The starting design is a nanobody modelled against an XdhC family protein from a Chloroflexota bacterium, possibly a single domain of that protein.

The target sequence: MNATSIYNEIQSSLKKGERIAIATVVKTVGAAPCGVGTKMVVRADGTTYGSFSGPNIDGRVAHEALQAIQEGRTYVTHFHMDADQGEAVGSCGATLEVFIEILRPEPRLILARPPPG

The starting nanobody: QVQLQESGGGLVQPGGSLRLSCIASGRTIDNYKVGWFRQVPGKERTFVSGINPGGGGTYYVNSVKGRFTISRDRAKNTVYLQMNSLKPEDTAVYYCAAYSTRTPYDYWGQGTQVTVSS

Predicted complex (target, then binder):
Amino acid sequence: MNATSIYNEIQSSLKKGERIAIATVVKTVGAAPCGVGTKMVVRADGTTYGSFSGPNIDGRVAHEALQAIQEGRTYVTHFHMDADQGEAVGSCGATLEVFIEILRPEPRLILARPPPG
Amino acid sequence: QVQLQESGGGLVQPGGSLRLSCIASGRTIDNYKVGWFRQVPGKERTFVSGINPGGGGTYYVNSVKGRFTISRDRAKNTVYLQMNSLKPEDTAVYYCAAYSTRTPYDYWGQGTQVTVSS
């Protein structure tokens, strides 16, 4: 996927008043099926845009992302990908370090507020 | 190793209720995050609800919030999904999964069918 497409999905969700999370791979260890910079958008309804290359990893990311949305916290976490379950390339498995950030819709009245001082 | 088995699926009318169970064997899943996921044929599996270890919280997608409740029974090594006010769009195969950032392995069940139809 390209940056323009993911930006449009982010913008569309925020215009609908939805809270979303963006999960970004910031480091890989081992034979990961996706690279640093790969992103997923996770919406509050659990749907996603983008993929870390499988329904198992994508589902775990969605769980963490919904936790981030509900708790209002941006954080970094890790996901192990098991070669025996077909998640990683080769025989050794992989680990993804993933940055999960939340985006909140801004009501138009809030856009008129002066910035904090 | 951990083996997960879902049960409690079935056919139910709109507005009805079901309770799904995710029963673990092998070792305790008390320290695992447990999630419920659902899949409609031809579509990707999507997250429904999750529960963190140690009372660390419960999480729901918006379409089920207020209708579904996830809970954990540590004595039975089981996680439940209570599904109330069921709608036809809840029809899917439901899977549970247990995973942790502290271990290299995730575990998945085989799935249980939930069908909501008049």

Numbering runs sequentially along each chain, with no antibody scheme. Every structure here is computed, as is the direction of every change in binding, and no measurement confirms them.

The nanobody lies against a target helix, using its framework as well as its CDR loops. Framework Phe37 rests on target Gly59, and Phe47 covers target Ala62, His63 and Leu66. Lys33 in CDR1 forms a salt bridge with target Glu64, CDR2 meets target Gln67 and Gln70, and CDR3 reaches target Arg60, His80 and Asp82. This design is our first reference, and each round's swaps are made on the reference, the best design so far.

We begin with arginine in place of Tyr59 and lysine in place of Ser100. The tyrosine lies against target Gln67 and Gln70 and hydrogen-bonds to Glu71, while the serine grazes target His80. The calculation strongly disfavors the pair and finds no reliable binding mode. Added positive charge near target Arg60 may be unwelcome, but we cannot separate the swaps.

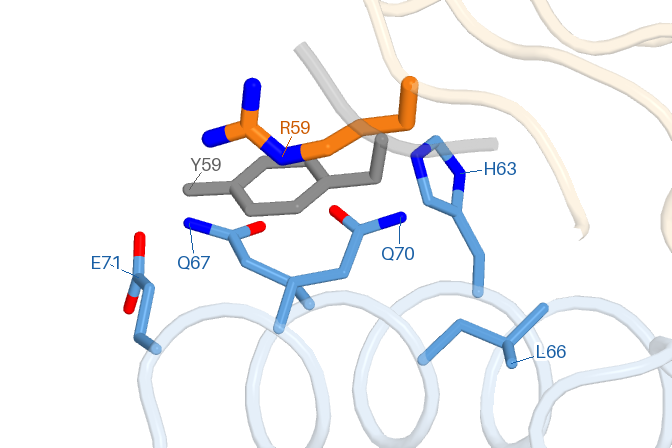
Arginine in place of Tyr59 near target Gln67, Gln70 and Glu71, with the old side chain gray, the new one orange and target residues blue. Dashes in these pictures mark polar contacts in a single prediction; the description keeps to bonds found in a majority of the models.

Round two puts leucine in place of Tyr99, glutamine in place of Thr103 and glycine in place of Tyr105. Tyr99 presses on target Arg60 and hydrogen-bonds to His63, Thr103 brushes target His80, and Tyr105 rests on target Asp82. The trio is heavily disfavored, with no convincing placement. Leucine cannot hydrogen-bond through its side chain, and glycine may loosen the loop.

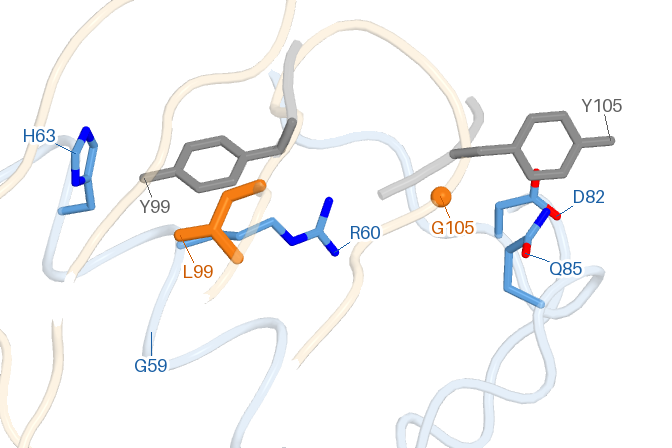
Leucine at 99 and glycine at 105, with target Arg60, His63 and Asp82.

Next come serine in place of Gly54, phenylalanine in place of Thr103 and proline in place of Tyr105. Gly54 has no lasting contact, and the other two meet target His80 and Asp82 as before. The calculation favors this set, which becomes the reference. The new residues hardly touch the target, but Trp108 gains target Gln85, and Glu44 no longer sits near the like-charged target Asp58. Proline may stiffen CDR3, though no single swap can take the credit.

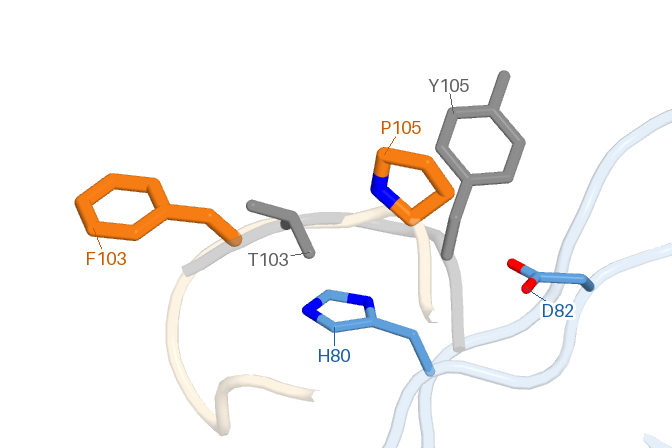
Proline at 105 and phenylalanine at 103, with target His80 and Asp82.

Round four tries glutamine in place of Gly50, which skims target His63, and serine in place of Thr101, which lightly touches target Glu64, Thr77, His78 and His80. The result is strongly disfavored, and the complex becomes uncertain. There may be no room for glutamine so near the helix.

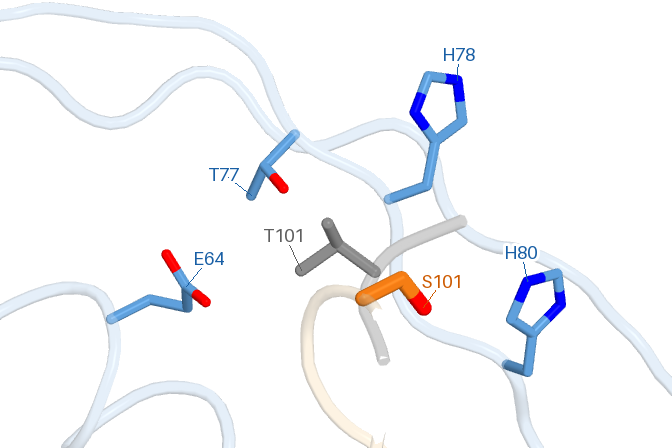
Serine in place of Thr101, with target Glu64, Thr77, His78 and His80.

Now we have threonine in place of Asn52, which hydrogen-bonds to target His63 and Gln67, and phenylalanine in place of Pro104, which sits against target His80. These are disfavored by a wide margin, without a dependable pose. Threonine may fall short of those partners, and the loop may need proline's shape.

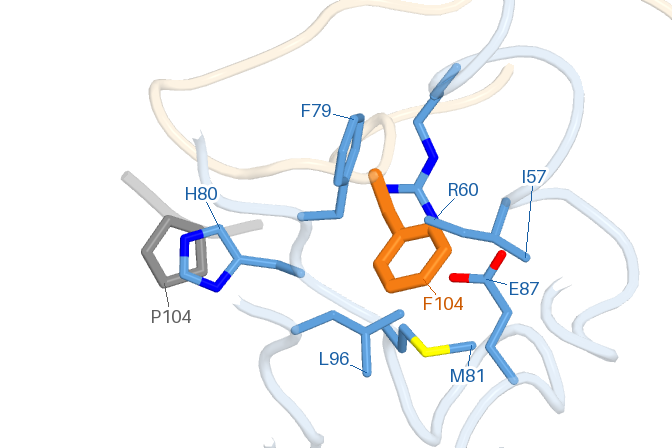
Phenylalanine in place of Pro104, with target Arg60, Phe79 and His80.

Round six puts valine in place of Tyr59, whose ring now covers target His63, Leu66, Gln67 and Gln70. This swap is favored by the calculation and carried forward. Valine touches the same four residues, and the backbone of neighboring Thr58 gains a hydrogen bond to target Gln70. A compact nonpolar side chain probably lets CDR2 settle closer to the helix.

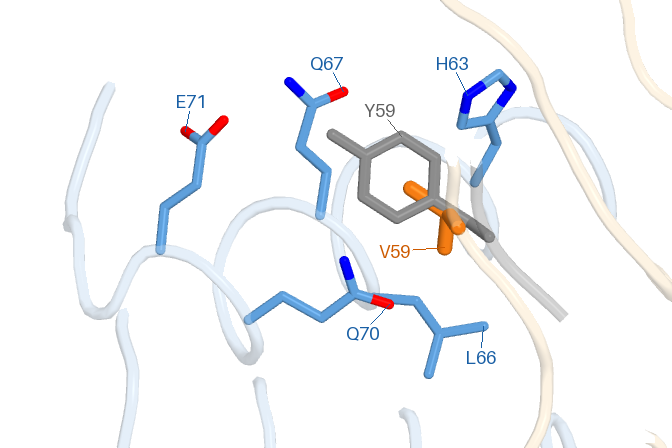
Valine in place of Tyr59, with target His63, Leu66, Gln67 and Gln70.

Then comes leucine in place of Lys33, with asparagine in place of Thr101. Both old residues touch target Glu64, the lysine through its salt bridge. The calculation comes down heavily against them and cannot place the binder reliably. Losing the charge pair is a plausible cause.

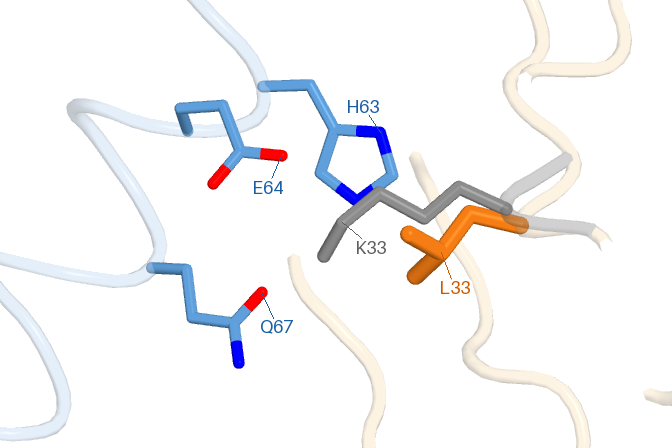
Leucine in place of Lys33, with target His63, Glu64 and Gln67.

In round eight we see proline in place of Val59, which lies across target His63, Leu66, Gln67 and Gln70. It is strongly disfavored. The binder shifts, proline meets target Ala62, His63 and Leu66, and Thr58 loses its bond to target Gln70. Small and nonpolar is apparently not enough, perhaps because proline distorts the backbone here.

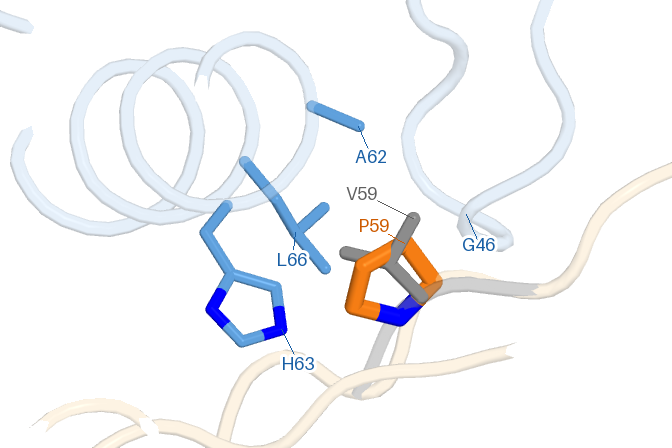
Proline in place of Val59, with target Ala62, His63 and Leu66.

Round nine has phenylalanine in place of Tyr99, the residue that leans on target Arg60 and hydrogen-bonds to His63. The calculation disfavors it sharply, and no trustworthy arrangement emerges. Only a hydroxyl has gone, which suggests that its hydrogen bond helps anchor the interface.

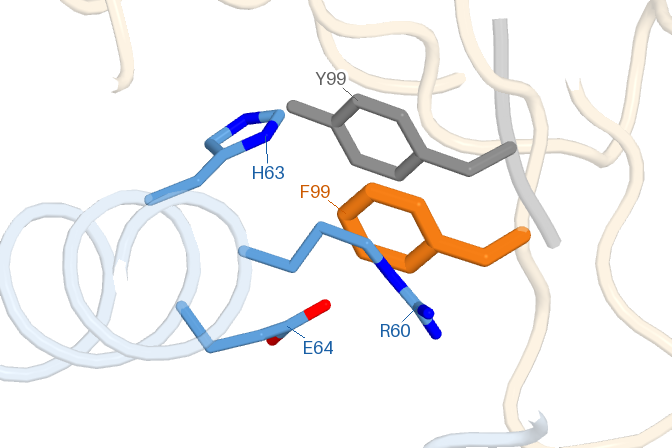
Phenylalanine in place of Tyr99, with target Arg60, His63 and Glu64.

We turn to glutamine in place of Ser100 and asparagine in place of Phe103, where both old residues just reach target His80. The pair is disfavored. Neither amide keeps a steady contact, so even light touches may contribute.

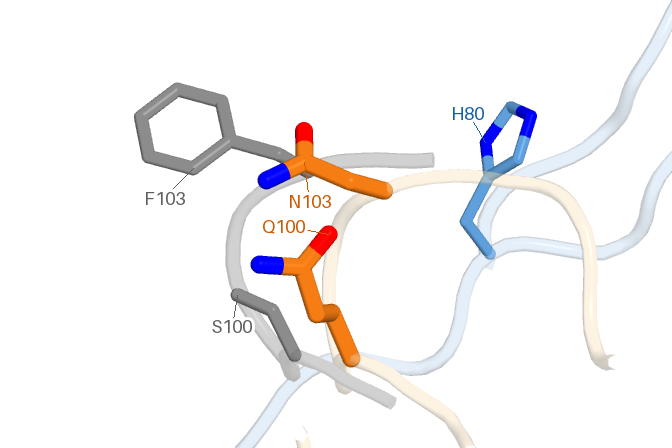
Glutamine at 100 and asparagine at 103, with target His80.

Round eleven brings asparagine in place of Val34 and glutamate in place of Asp106. The valine grazes target His63, and the aspartate forms a salt bridge with target Arg60, close to the like-charged Glu87. Favored by the calculation, this pair gives us a new reference. Glu106 keeps the bridge, hydrogen-bonds to the backbone of target Asp82 despite their shared charge, and touches target Gln85. Asn34 still only grazes, so glutamate's extra reach is the likelier explanation, though it is not tested alone.

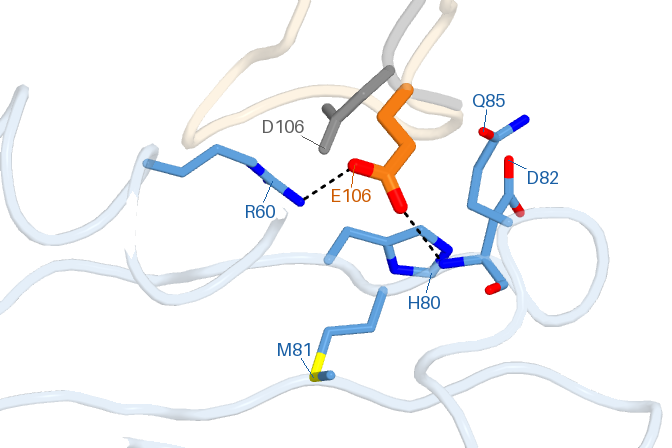
Glutamate in place of Asp106, with target Arg60, Asp82 and Gln85.

Next is serine in place of Gly56, which brushes target Gln67, with glycine in place of Ser100, which brushes target Arg60 and His78. The calculation strongly disfavors them. Both positions lose touch with the target, and Asn52 loses its bond to target His63, perhaps because CDR2 changes shape.

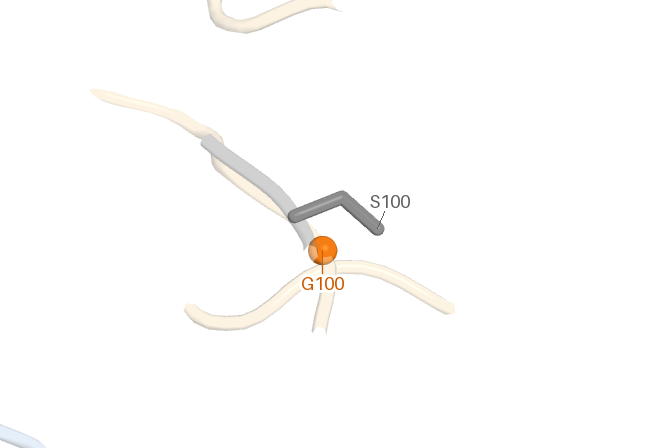
Glycine in place of Ser100, with no target residue close enough to draw.

Round thirteen combines alanine in place of Pro53, threonine in place of Pro104 and serine in place of Glu106. Pro53 has no regular partner, Pro104 rests on target His80, and Glu106 holds target Arg60 and Asp82. This is heavily disfavored, with no settled pose. Both loop rigidity and the salt bridge may be missed.

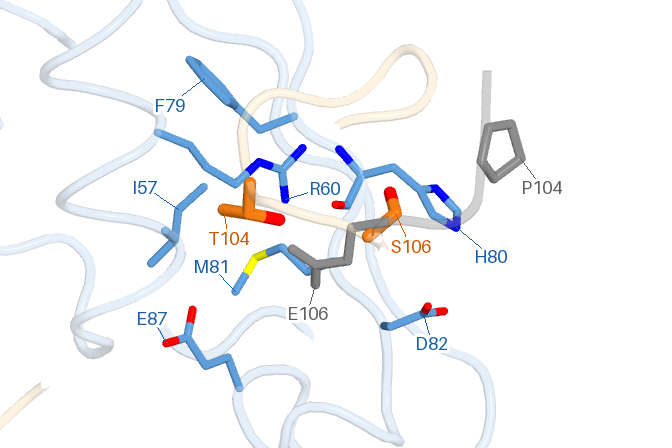
Serine at 106 and threonine at 104, with target Arg60, His80 and Asp82.

Now take just alanine in place of Pro53, which is off the interface, and threonine in place of Pro104, beside target His80. These too are strongly disfavored. A pose survives, with threonine still on target His80, though Lys33 packs less against target Glu64. The contacts explain little of so large a drop.

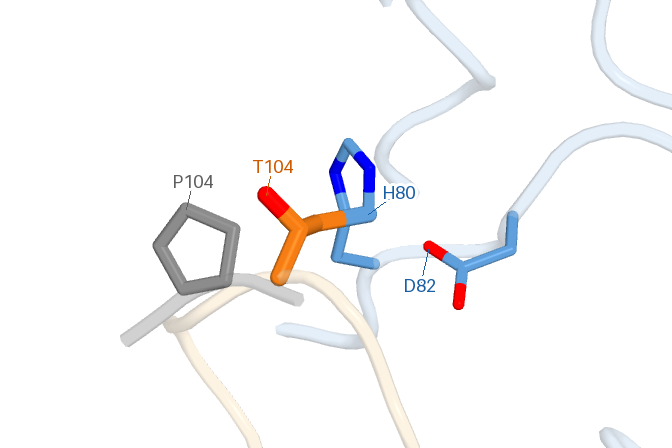
Threonine in place of Pro104, with target His80 and Asp82.

Round fifteen puts serine in place of Gly56, threonine in place of Pro104 and serine in place of Glu106, giving up residues that touch target Gln67, His80 and Arg60 respectively. The calculation disfavors this by far and offers no credible complex. The CDR3 swaps shared with round thirteen are the natural suspects.

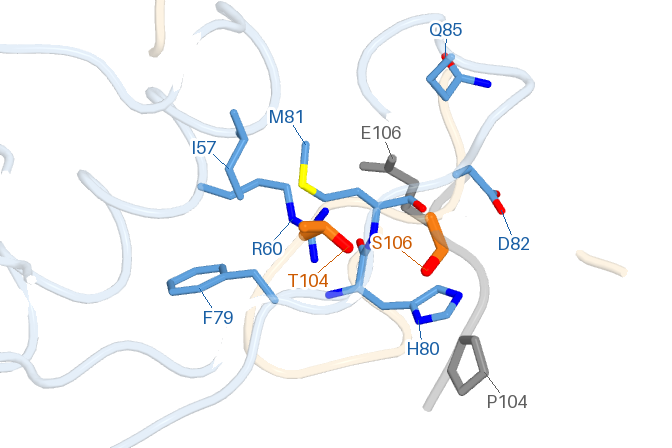
Serine at 106 and threonine at 104, with target Arg60, His80 and Gln85.

Then we have threonine in place of Lys33, which lies on target His63 and pairs with Glu64. It is sharply disfavored, leaving the binder's position in doubt. Like leucine earlier, threonine lacks the length and charge, and this lone swap points to the salt bridge as important.

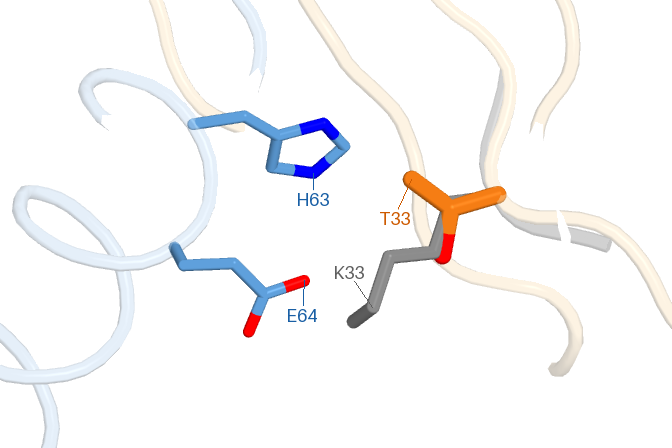
Threonine in place of Lys33, with target His63 and Glu64.

Round seventeen tries alanine in place of Gly56, at the edge of target Gln67, and aspartate in place of Ser100, near target Arg60 and His78. The pair is strongly disfavored by the calculation. Aspartate finds no partner, and Asn52 again loses target His63. That loss accompanies both alanine and serine at 56, hinting that the loop needs glycine, although position 100 changes each time too.

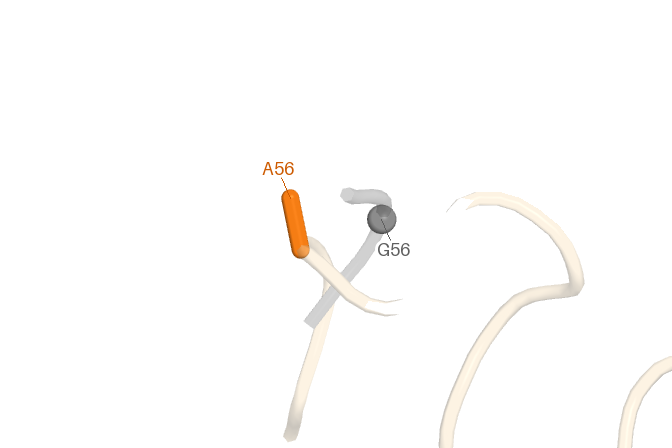
Alanine in place of Gly56, with no target residue close enough to draw.

Next we isolate threonine in place of Pro104 and serine in place of Glu106, the binder's contacts with target His80, Arg60 and Asp82. The calculation heavily disfavors them. These two suffice to lose a reliable pose, probably by weakening neighboring CDR3 anchors together.

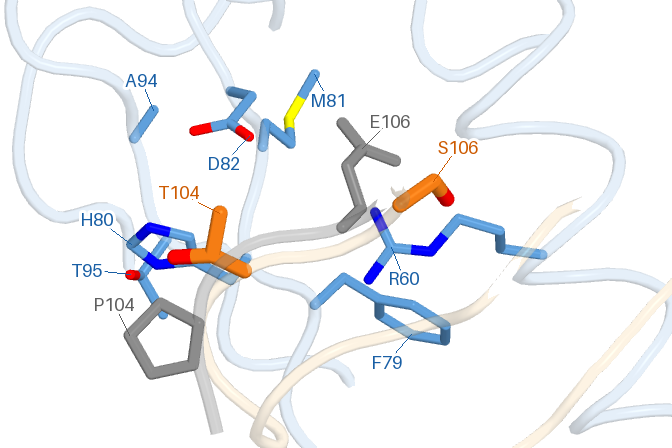
Serine at 106 and threonine at 104, with target Arg60, His80 and Met81.

Round nineteen has leucine in place of Tyr32, valine in place of Asn34 and serine in place of Glu106. Tyr32 makes no consistent contact, Asn34 skims target His63, and Glu106 bridges to target Arg60. The set is disfavored. With Pro104 present the pose holds, and serine hydrogen-bonds to target Asp82, but that seems not to make up for the lost salt bridge.

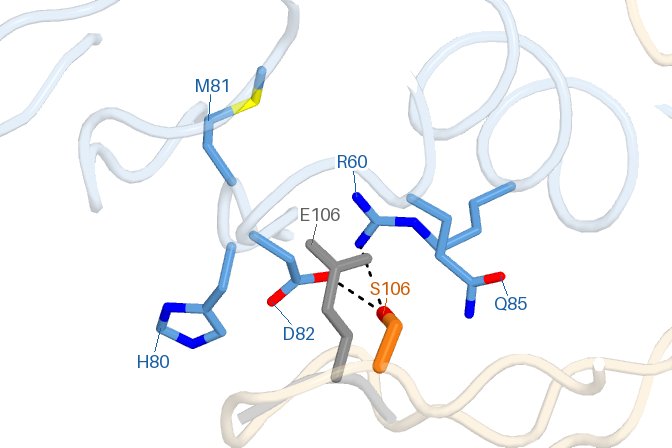
Serine in place of Glu106, with target Arg60, Asp82 and Gln85.

The best design overall is the reference from round eleven, carrying Asn34, Ser54, Val59, Phe103, Pro105 and Glu106. The calculation strongly favors it over the start, with moderate confidence in its interface.

Its sequence: QVQLQESGGGLVQPGGSLRLSCIASGRTIDNYKNGWFRQVPGKERTFVSGINPSGGGTVYVNSVKGRFTISRDRAKNTVYLQMNSLKPEDTAVYYCAAYSTRFPPEYWGQGTQVTVSS

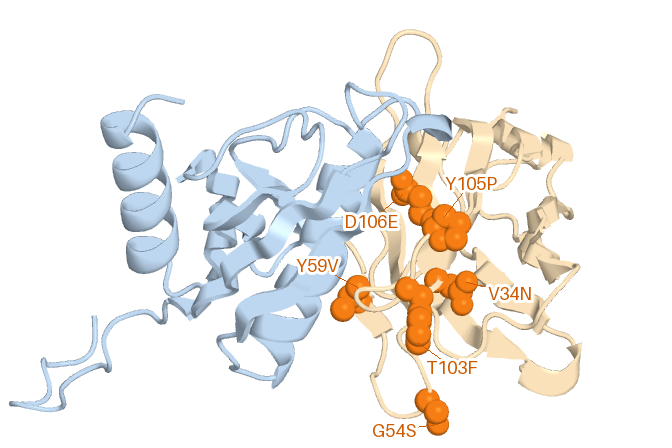
The final complex, with the target pale blue, the binder pale orange and side chains that differ from the start as orange spheres.

So what does this target want? The predictions favor a binder that meets the helix with complementary charges: lysine at 33 for target Glu64, and an acid at 106, probably best glutamate, for target Arg60. Around target His63 they favor hydrogen bonds from Tyr99, hydroxyl included, and probably from Asn52. Compact valine suits position 59, while framework Phe37 and Phe47 cover the helix and Pro104 rests on target His80.

The predictions argue against removing either salt bridge, phenylalanine at 99 and proline at 59. Replacing Gly50, Gly56, Ser100 or Pro104 also looks unwise, though that evidence comes only from combined swaps.